# Mutating a minibinder against a Streptomyces DUF4145 domain-containing protein

The target was a DUF4145 domain-containing protein from an unclassified Streptomyces.

Target sequence: MTSSAYTCRTLHVLAETADYPWLAGVRFADVLRVIVAWDRLTQCVPDDQPPVEYLHRHTSGLTPQRLHHLRCTRNACAHPHMGPRSQKDLDRALATARRALGQLPPGSGG

Starting binder: MSEEERLIREVARLYPELLKRVPPSKFGAVYTGFKAITAEYARGISSEKILRKIEAFIEEQLQ

Backbone model:
């Protein structure tokens, strides 16, 4: 089973030679996690409310700057030409999203 | 392990497998497609249906 780890490393190097070099600098699973987590948060936000402002009002321990960073990181993940700037950005965004999700009602239909 | 985590791990496992089988000119489309399909989970689409869409997308890219 150790061959799977070597295959993943080879694909990481292969991605670095593509037109999307930022793909090689981050874990794709975490790209997916950030996108899903932010999109779940926005399901808690009424359609007529700005998401960062609403989430700031309905959570504690999170600044608007941290919530803005999460939104920006998610948007970068969604755009093929931008990508997340670093794995650190993904890690910070995930931590913010999980803290916010833990303070909001769970969505229906899990 | 949560349903969400199982889904994300499986999609992330399939991603490098598809990249091995397509030309580099398709890497952007694979990235975008996997993201867009997986994001449907946040809108209430079941993990089973998402994986079926991922599998159909993979077949489409290999034709």
């Amino acid at each position: 089973m150790t061959s799977s780890a070597y295959t993943c490393r080879t694909l990481h190097v292969l991605a670095e030679t593509a037109d999307y070099p930022w793909l090689a600098g981050v874990r794709f699973a975490d790209v997916l996690r950030v996108i899903v987590a932010w999109d779940r948060l926005t399901q808690c936000v009424p359609d007529d409310q700005p998401p960062v402002e609403y989430l700031h009002r309905h959570t504690s321990g999170l600044t608007p700057q941290r919530l803005h960073h999460l939104r920006c990181t998610r948007n970068a993940c969604a755009h093929p030409h931008m990508g997340p700037r670093s794995q650190k950005d993904l890690d910070r965004a995930l931590a913010t999203a999980r803290r916010a999700l833990g303070q909001l009602p769970p969505g229906s239909g899990g | 392990m949560s349903e969400e985590e199982r889904l994300i791990r499986e999609v992330a496992r399939l991603y490098p497998e598809l990249l091995k089988r397509v030309p580099p000119s398709k890497f952007g489309a694979v990235y975008t497609g996997f993201k867009a399909i997986t994001a449907e989970y946040a809108r209430g689409i079941s993990s089973e249906k998402i994986l079926r869409k991922i599998e159909a997308f993979i077949e489409e890219q290999l034709q």

All structures and binding changes here were computed from predicted interfaces, not measured.

## Round 1: E4A

E4A weakened predicted affinity for the target. In the binder's first helix, E4 had rested against target V36 and formed a salt bridge with target R40. Alanine, short and uncharged, only grazed R40. Binder Y31 also lost its hydrogen bond to the backbone of target C77, although binder K35 gained contact with target L32.

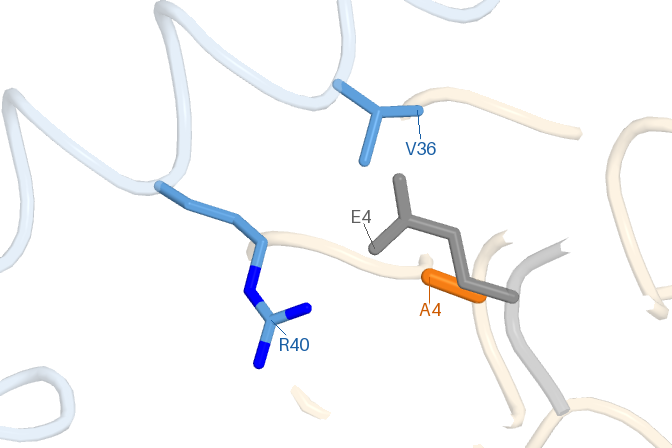
E4A near target V36 and R40, with the old side chain gray, the new one orange and target residues blue. Throughout, dashed lines are the polar contacts of just the one model drawn; a bond that most other predictions lack is treated as absent in the text.

## Round 2: E5Q/P16L

E5Q/P16L left the binder's modelled hold on the target far looser than the baseline's. Neutral glutamine gave up E5's salt bridge with target R33 and merely brushed it. P16 had made no steady contact, and leucine only skimmed target T7. The lost charge pair was a plausible cause, but neither mutation was isolated.

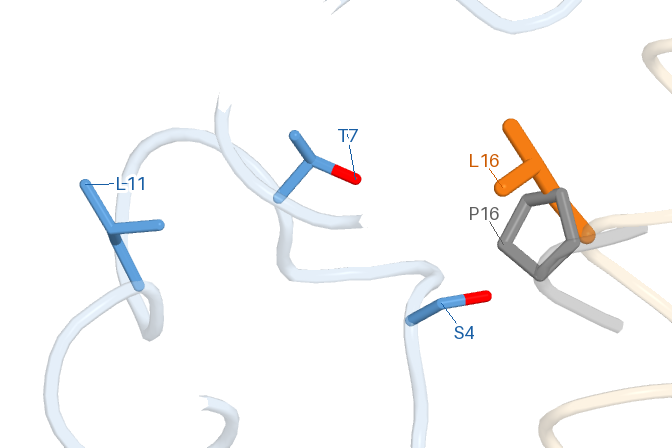
P16L with target S4, T7 and L11.

## Round 3: I8F

I8F was expected to weaken the complex greatly. I8, in the first helix, had nestled against target A29, L32 and R33; phenylalanine traded A29 for V36. Binder Y41 and A42 gained contacts with target R40 and V36, respectively, without rescuing the design. The ring probably fitted this site less well than branched isoleucine.

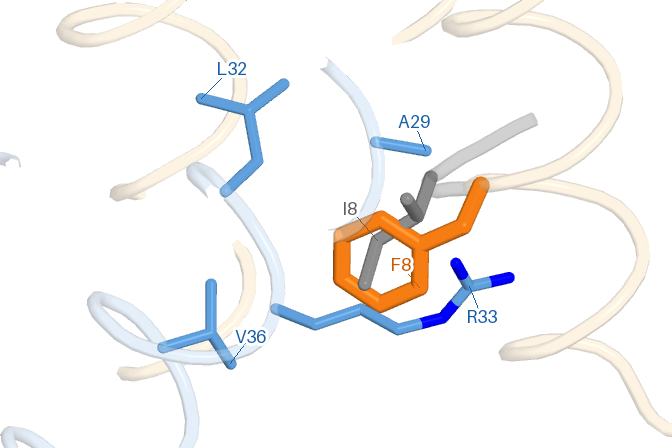
I8F with target A29, L32, R33 and V36.

## Round 4: R9Y/E17D

Predicted affinity after R9Y/E17D was sharply reduced. Binder R9 had sat near the like charge of target R33, while E17 had no lasting contact. The variant could not be placed reliably on the target, so contacts offered no explanation.

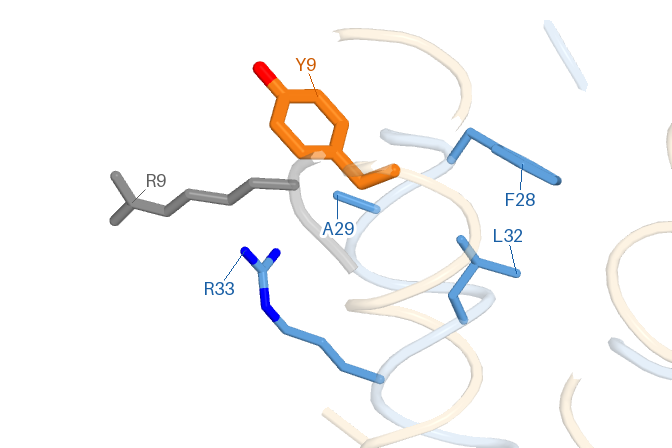
R9Y, overlaid on the baseline pose, with target F28, A29, L32 and R33.

## Round 5: L19F/Y41F

L19F/Y41F greatly weakened the modelled interaction. Binder L19 had made no steady contact, and Y41, in the second helix, had only grazed target V36. The variant's position on the target was uncertain, leaving it unclear whether the added ring or the removed hydroxyl mattered.

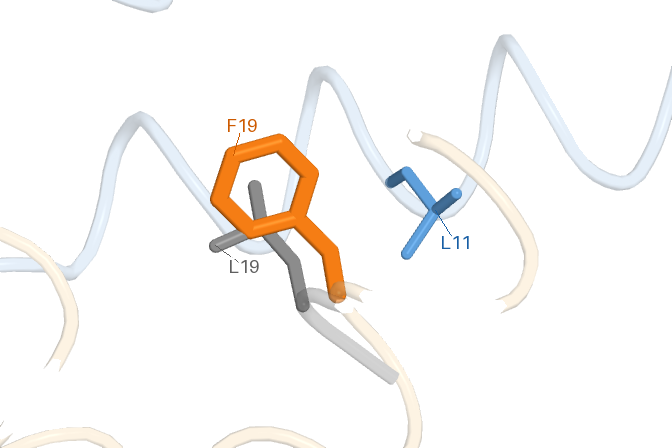
L19F, overlaid on the baseline pose, with target L11.

## Round 6: I8M/K20R

I8M/K20R lowered predicted affinity substantially. Like phenylalanine, methionine at binder position 8 left target A29 and reached V36. At position 20, a faint contact with target L11 became one with T7. The echo of round 3 suggested that isoleucine's shape mattered, though K20R could have contributed.

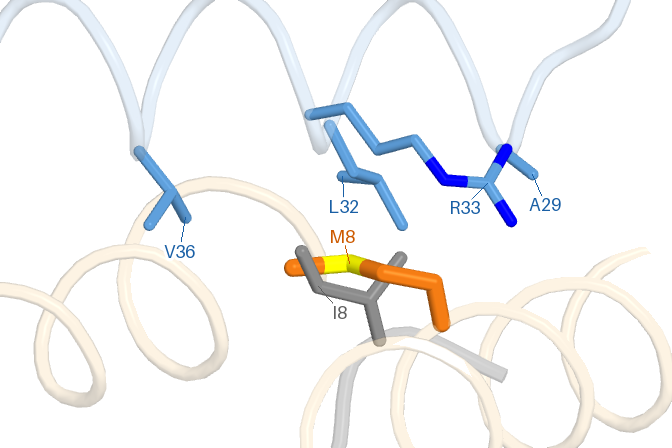
I8M with target A29, L32, R33 and V36.

## Round 7: E5P

E5P left the computed hold on the target much looser, and no dependable binding arrangement emerged. Proline could not replace E5's salt bridge with target R33. Lacking a backbone amide hydrogen, it may also have disturbed the first helix.

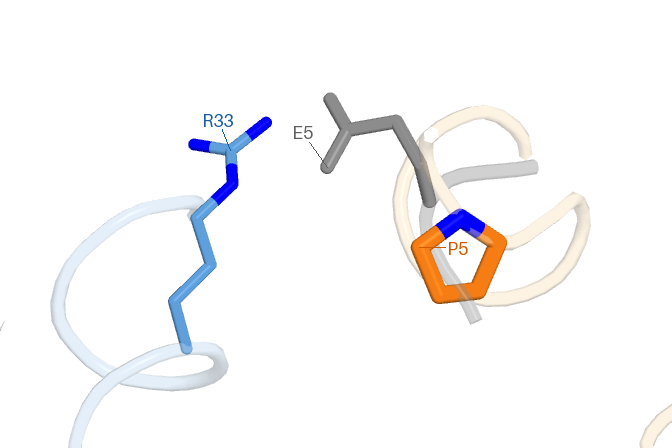
E5P, overlaid on the baseline pose, with target R33.

## Round 8: K20E

K20E was expected to leave the complex about as stable as before. Binder K20 had only brushed target L11, and glutamate made no steady contact. Tolerance of a charge reversal suggested that this position contributed little. The baseline kept K20.

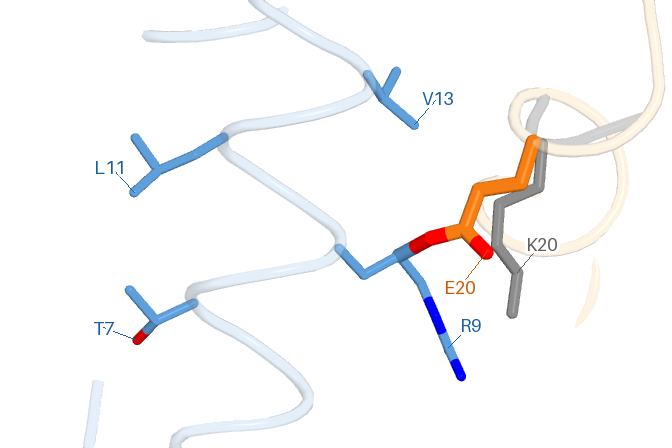
K20E with target T7, R9, L11 and V13.

## Round 9: E4R/P16G

Modelled affinity after E4R/P16G fell steeply. Arginine kept the contact with target V36 but replaced the salt bridge to target R40 with two neighbouring positive charges. Binder position 16 stayed out of steady contact. Repulsion was a likely cause, although glycine's flexibility might also have cost something.

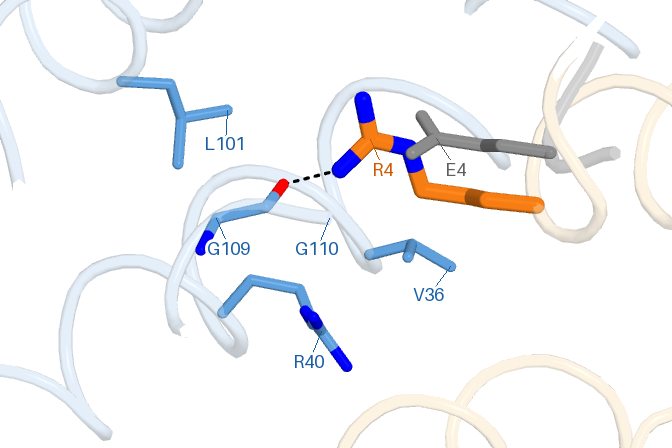
E4R with target V36, R40 and L101.

## Round 10: R9K

R9K left the predicted interaction essentially alone. Lysine only skimmed target R33, easing the close approach of like charges, and binder E5 gained a salt bridge with target R98. These apparent gains brought no clear benefit, so R9 stayed.

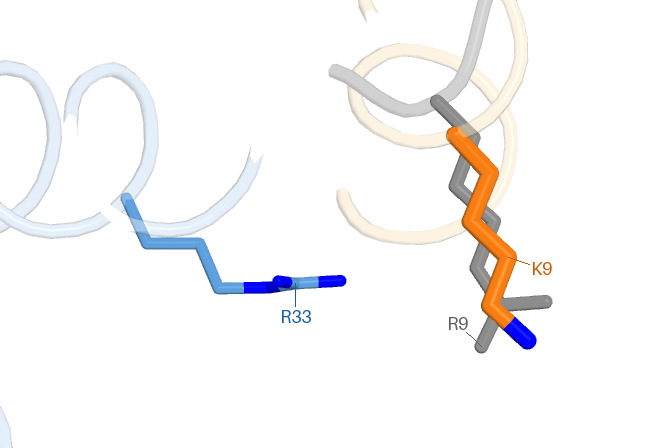
R9K with target R33.

## Round 11: I8N

I8N severely weakened predicted affinity, and the binder could not be positioned with confidence. Asparagine put a polar amide where isoleucine had met target A29, L32 and R33. With the phenylalanine and methionine results, this suggested that the site needed both hydrophobicity and a particular shape.

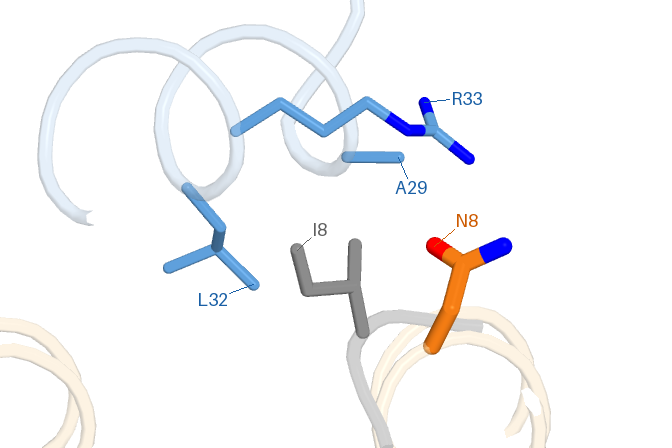
I8N, overlaid on the baseline pose, with target A29, L32 and R33.

## Round 12: K20Q/A42I

K20Q/A42I left the modelled hold far looser than the baseline's. A42, in the second helix, had tucked against target D39 and R40. In the variant, the binder shifted and neither mutated residue made steady contact. Since position 20 had tolerated glutamate, crowding by isoleucine was the likelier explanation.

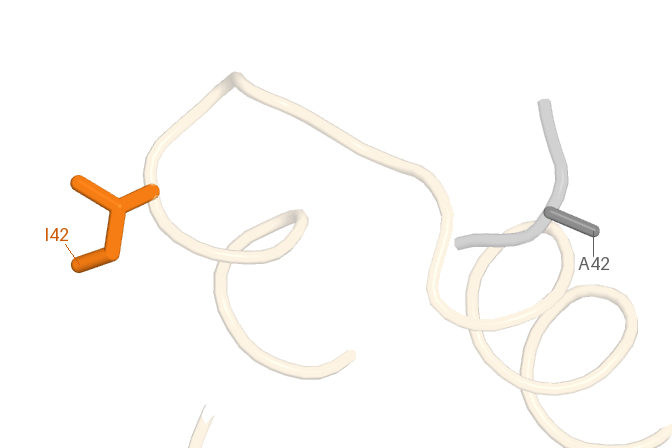
A42I, with the old binder overlaid on the new pose and no target residue near enough to draw.

## Round 13: E17Y/K20F

E17Y/K20F was expected to destabilize the complex markedly. Neither aromatic residue engaged the target steadily, K20's slight contact with target L11 disappeared, and binder Y41 gained contact with target R40. These small changes did not account for so large a loss.

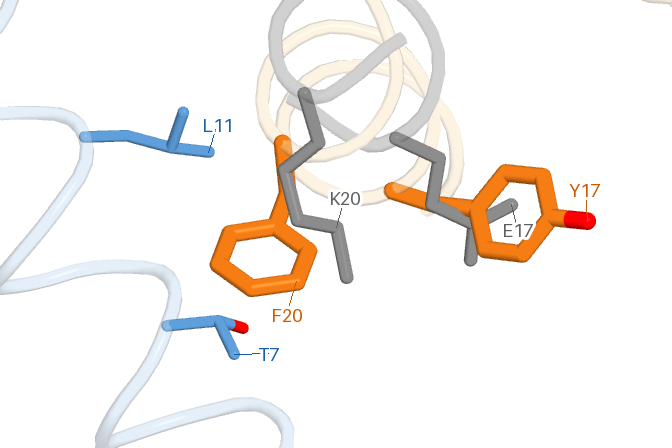
E17Y and K20F with target T7 and L11.

## Round 14: E5D/Y31F

Predicted affinity after E5D/Y31F was reduced. Aspartate preserved the salt bridge with target R33. In the second helix, Y31 had lain against target W22, F28 and V31 and hydrogen-bonded to the C77 backbone. Phenylalanine lost that bond and V31, while adding target Y20 and L23. The hydroxyl may have anchored the ring, though the shorter acid could share the blame.

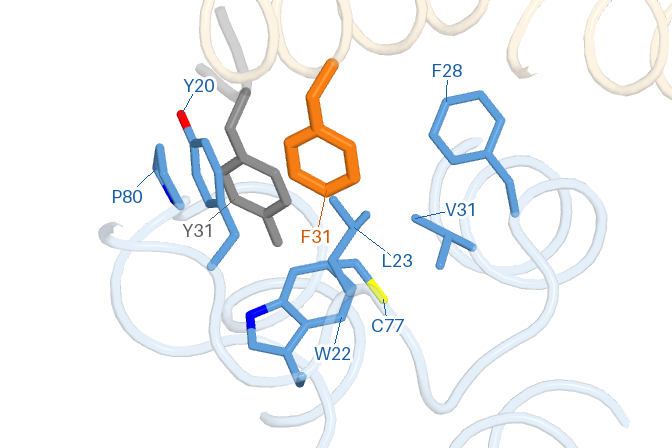
Y31F with target Y20, W22, L23, F28, V31 and C77.

## Round 15: E4D

E4D weakened the computed interaction. Aspartate retained the salt bridge with target R40 but, one methylene shorter, lost target V36. Taken with the alanine and arginine variants, this implied that position 4 benefited from both negative charge and reach.

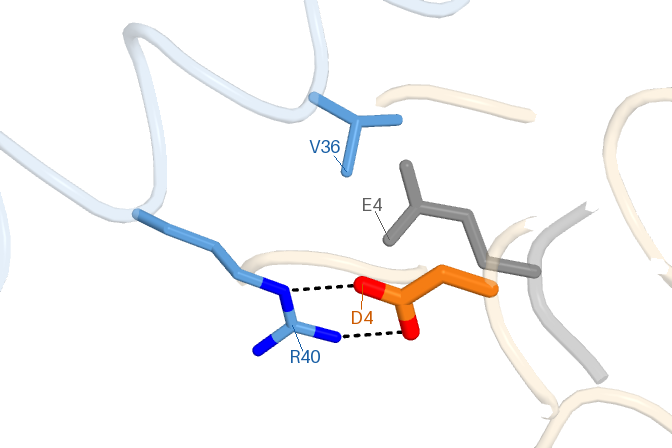
E4D with target V36 and R40.

## Round 16: Y15M/A39K

Y15M/A39K cut predicted affinity heavily and gave no trustworthy placement. Binder Y15 had leaned on target F28, and binder A39 had lightly contacted target I35, V36 and D39. Losing the aromatic pairing or crowding the interface with lysine could each have been responsible.

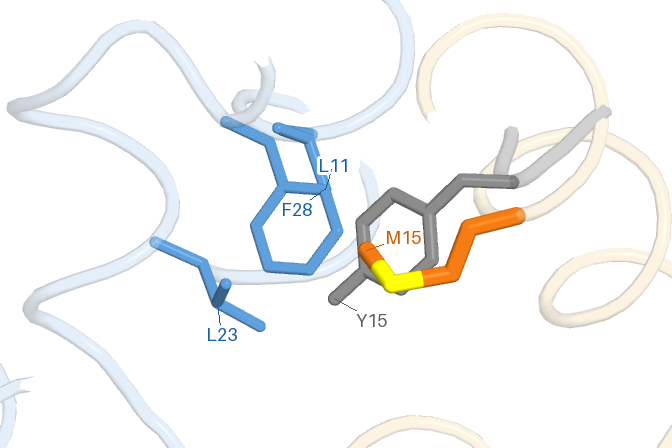
Y15M with target L11, L23 and F28.

## Round 17: I8M/Y31W

I8M/Y31W left the predicted hold much looser, with the binder's orientation unresolved. Tryptophan enlarged the ring beside target F28 and removed the hydroxyl available to the target C77 backbone. Because I8M had already appeared in a much weaker variant, tryptophan's own effect remained unknown.

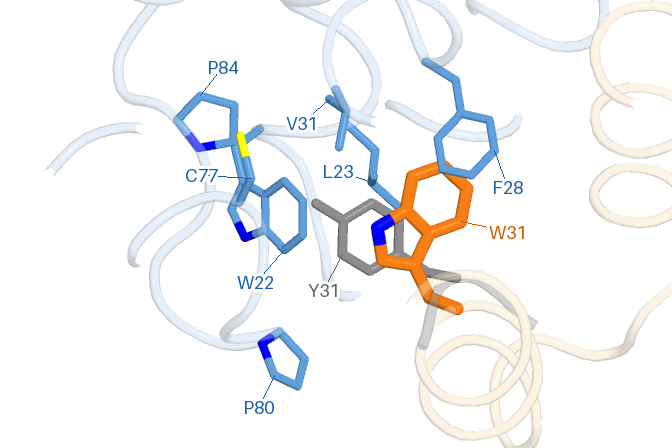
Y31W, overlaid on the baseline pose, with target W22, F28, V31 and C77.

## Round 18: A36S/E60R

A36S/E60R was expected to strengthen the complex, and it became the baseline. Neither binder position 36, in the second helix, nor 60, in the third, touched the target steadily before or after. An indirect effect on the binder's fold or charge was possible, but contacts did not explain the gain, and neither mutation could be credited alone.

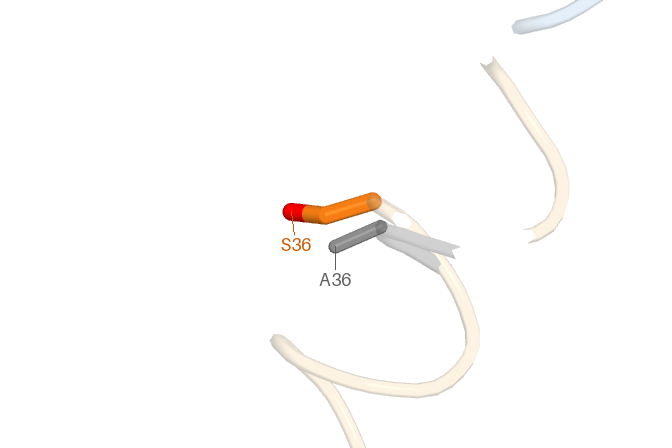
A36S, with no target residue near enough to draw.

## Round 19: K35T

Predicted affinity after K35T improved over the new baseline, and the mutation was kept. There, binder K35 had contacted target I35 and A78 and hydrogen-bonded to the A78 backbone. Threonine gave up A78, kept I35 and added target F28. Binder A42 gained target V36, while binder Y31 lost target W22. A compact, uncharged side chain probably suited this hydrophobic patch better than lysine, even without the hydrogen bond.

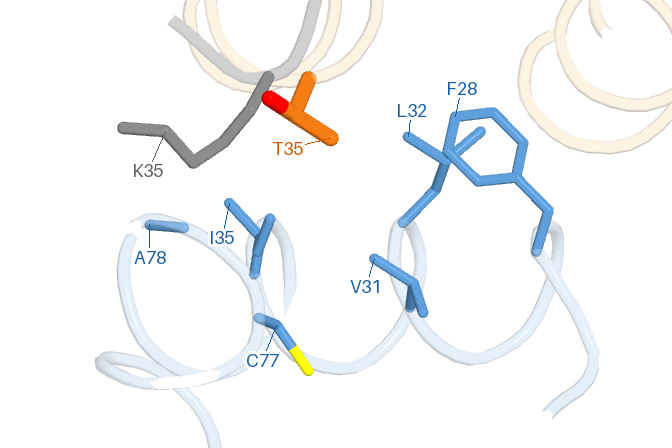
K35T with target F28, I35 and A78.

## The final design and what the target favored

The best design, K35T/A36S/E60R, had a confidently modelled interface and was predicted to bind far better than the starting binder.

Final binder: MSEEERLIREVARLYPELLKRVPPSKFGAVYTGFTSITAEYARGISSEKILRKIEAFIERQLQ

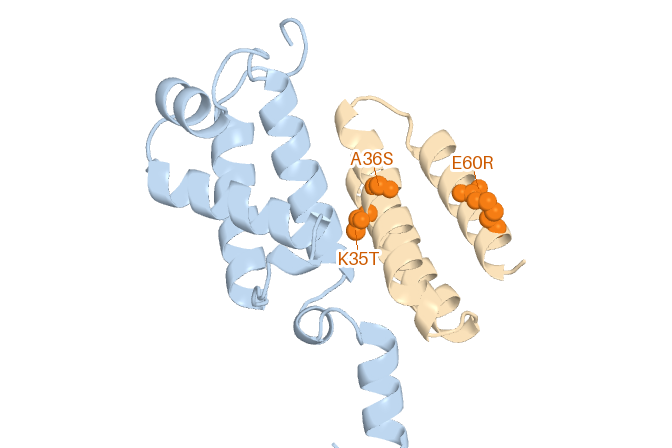
The final complex, with the target pale blue, the binder pale orange and the mutated side chains as orange spheres.

The predictions favored hydrophobic cover for the target's helical surface around F28, A29 and L32. Binder I8 met target A29, L32 and R33, and no replacement tried matched it. Binder V11 and T38 also covered target L32, binder A12 covered target A29, and binder Y15 and F34 covered target F28, though none of these was tested alone. Tyrosine was preferred at binder position 31, where it contacted target L23, F28, V31, C77 and P80 and hydrogen-bonded to the C77 backbone. Threonine suited position 35, beside target F28 and I35, and small alanine appeared to suit position 42, beside target V36, D39 and R40.

The predictions also favored acids opposite the target's arginines: binder E5 against R33, and binder E4 against R40, with enough length to reach target V36. They argued against a ring or polar group at position 8, a shortened side chain at 4 and proline at 5. Less certainly, because those mutations came in pairs, they disfavored positive charge at 4, added bulk at 39 or 42, and loss of tyrosine at 15 or 31.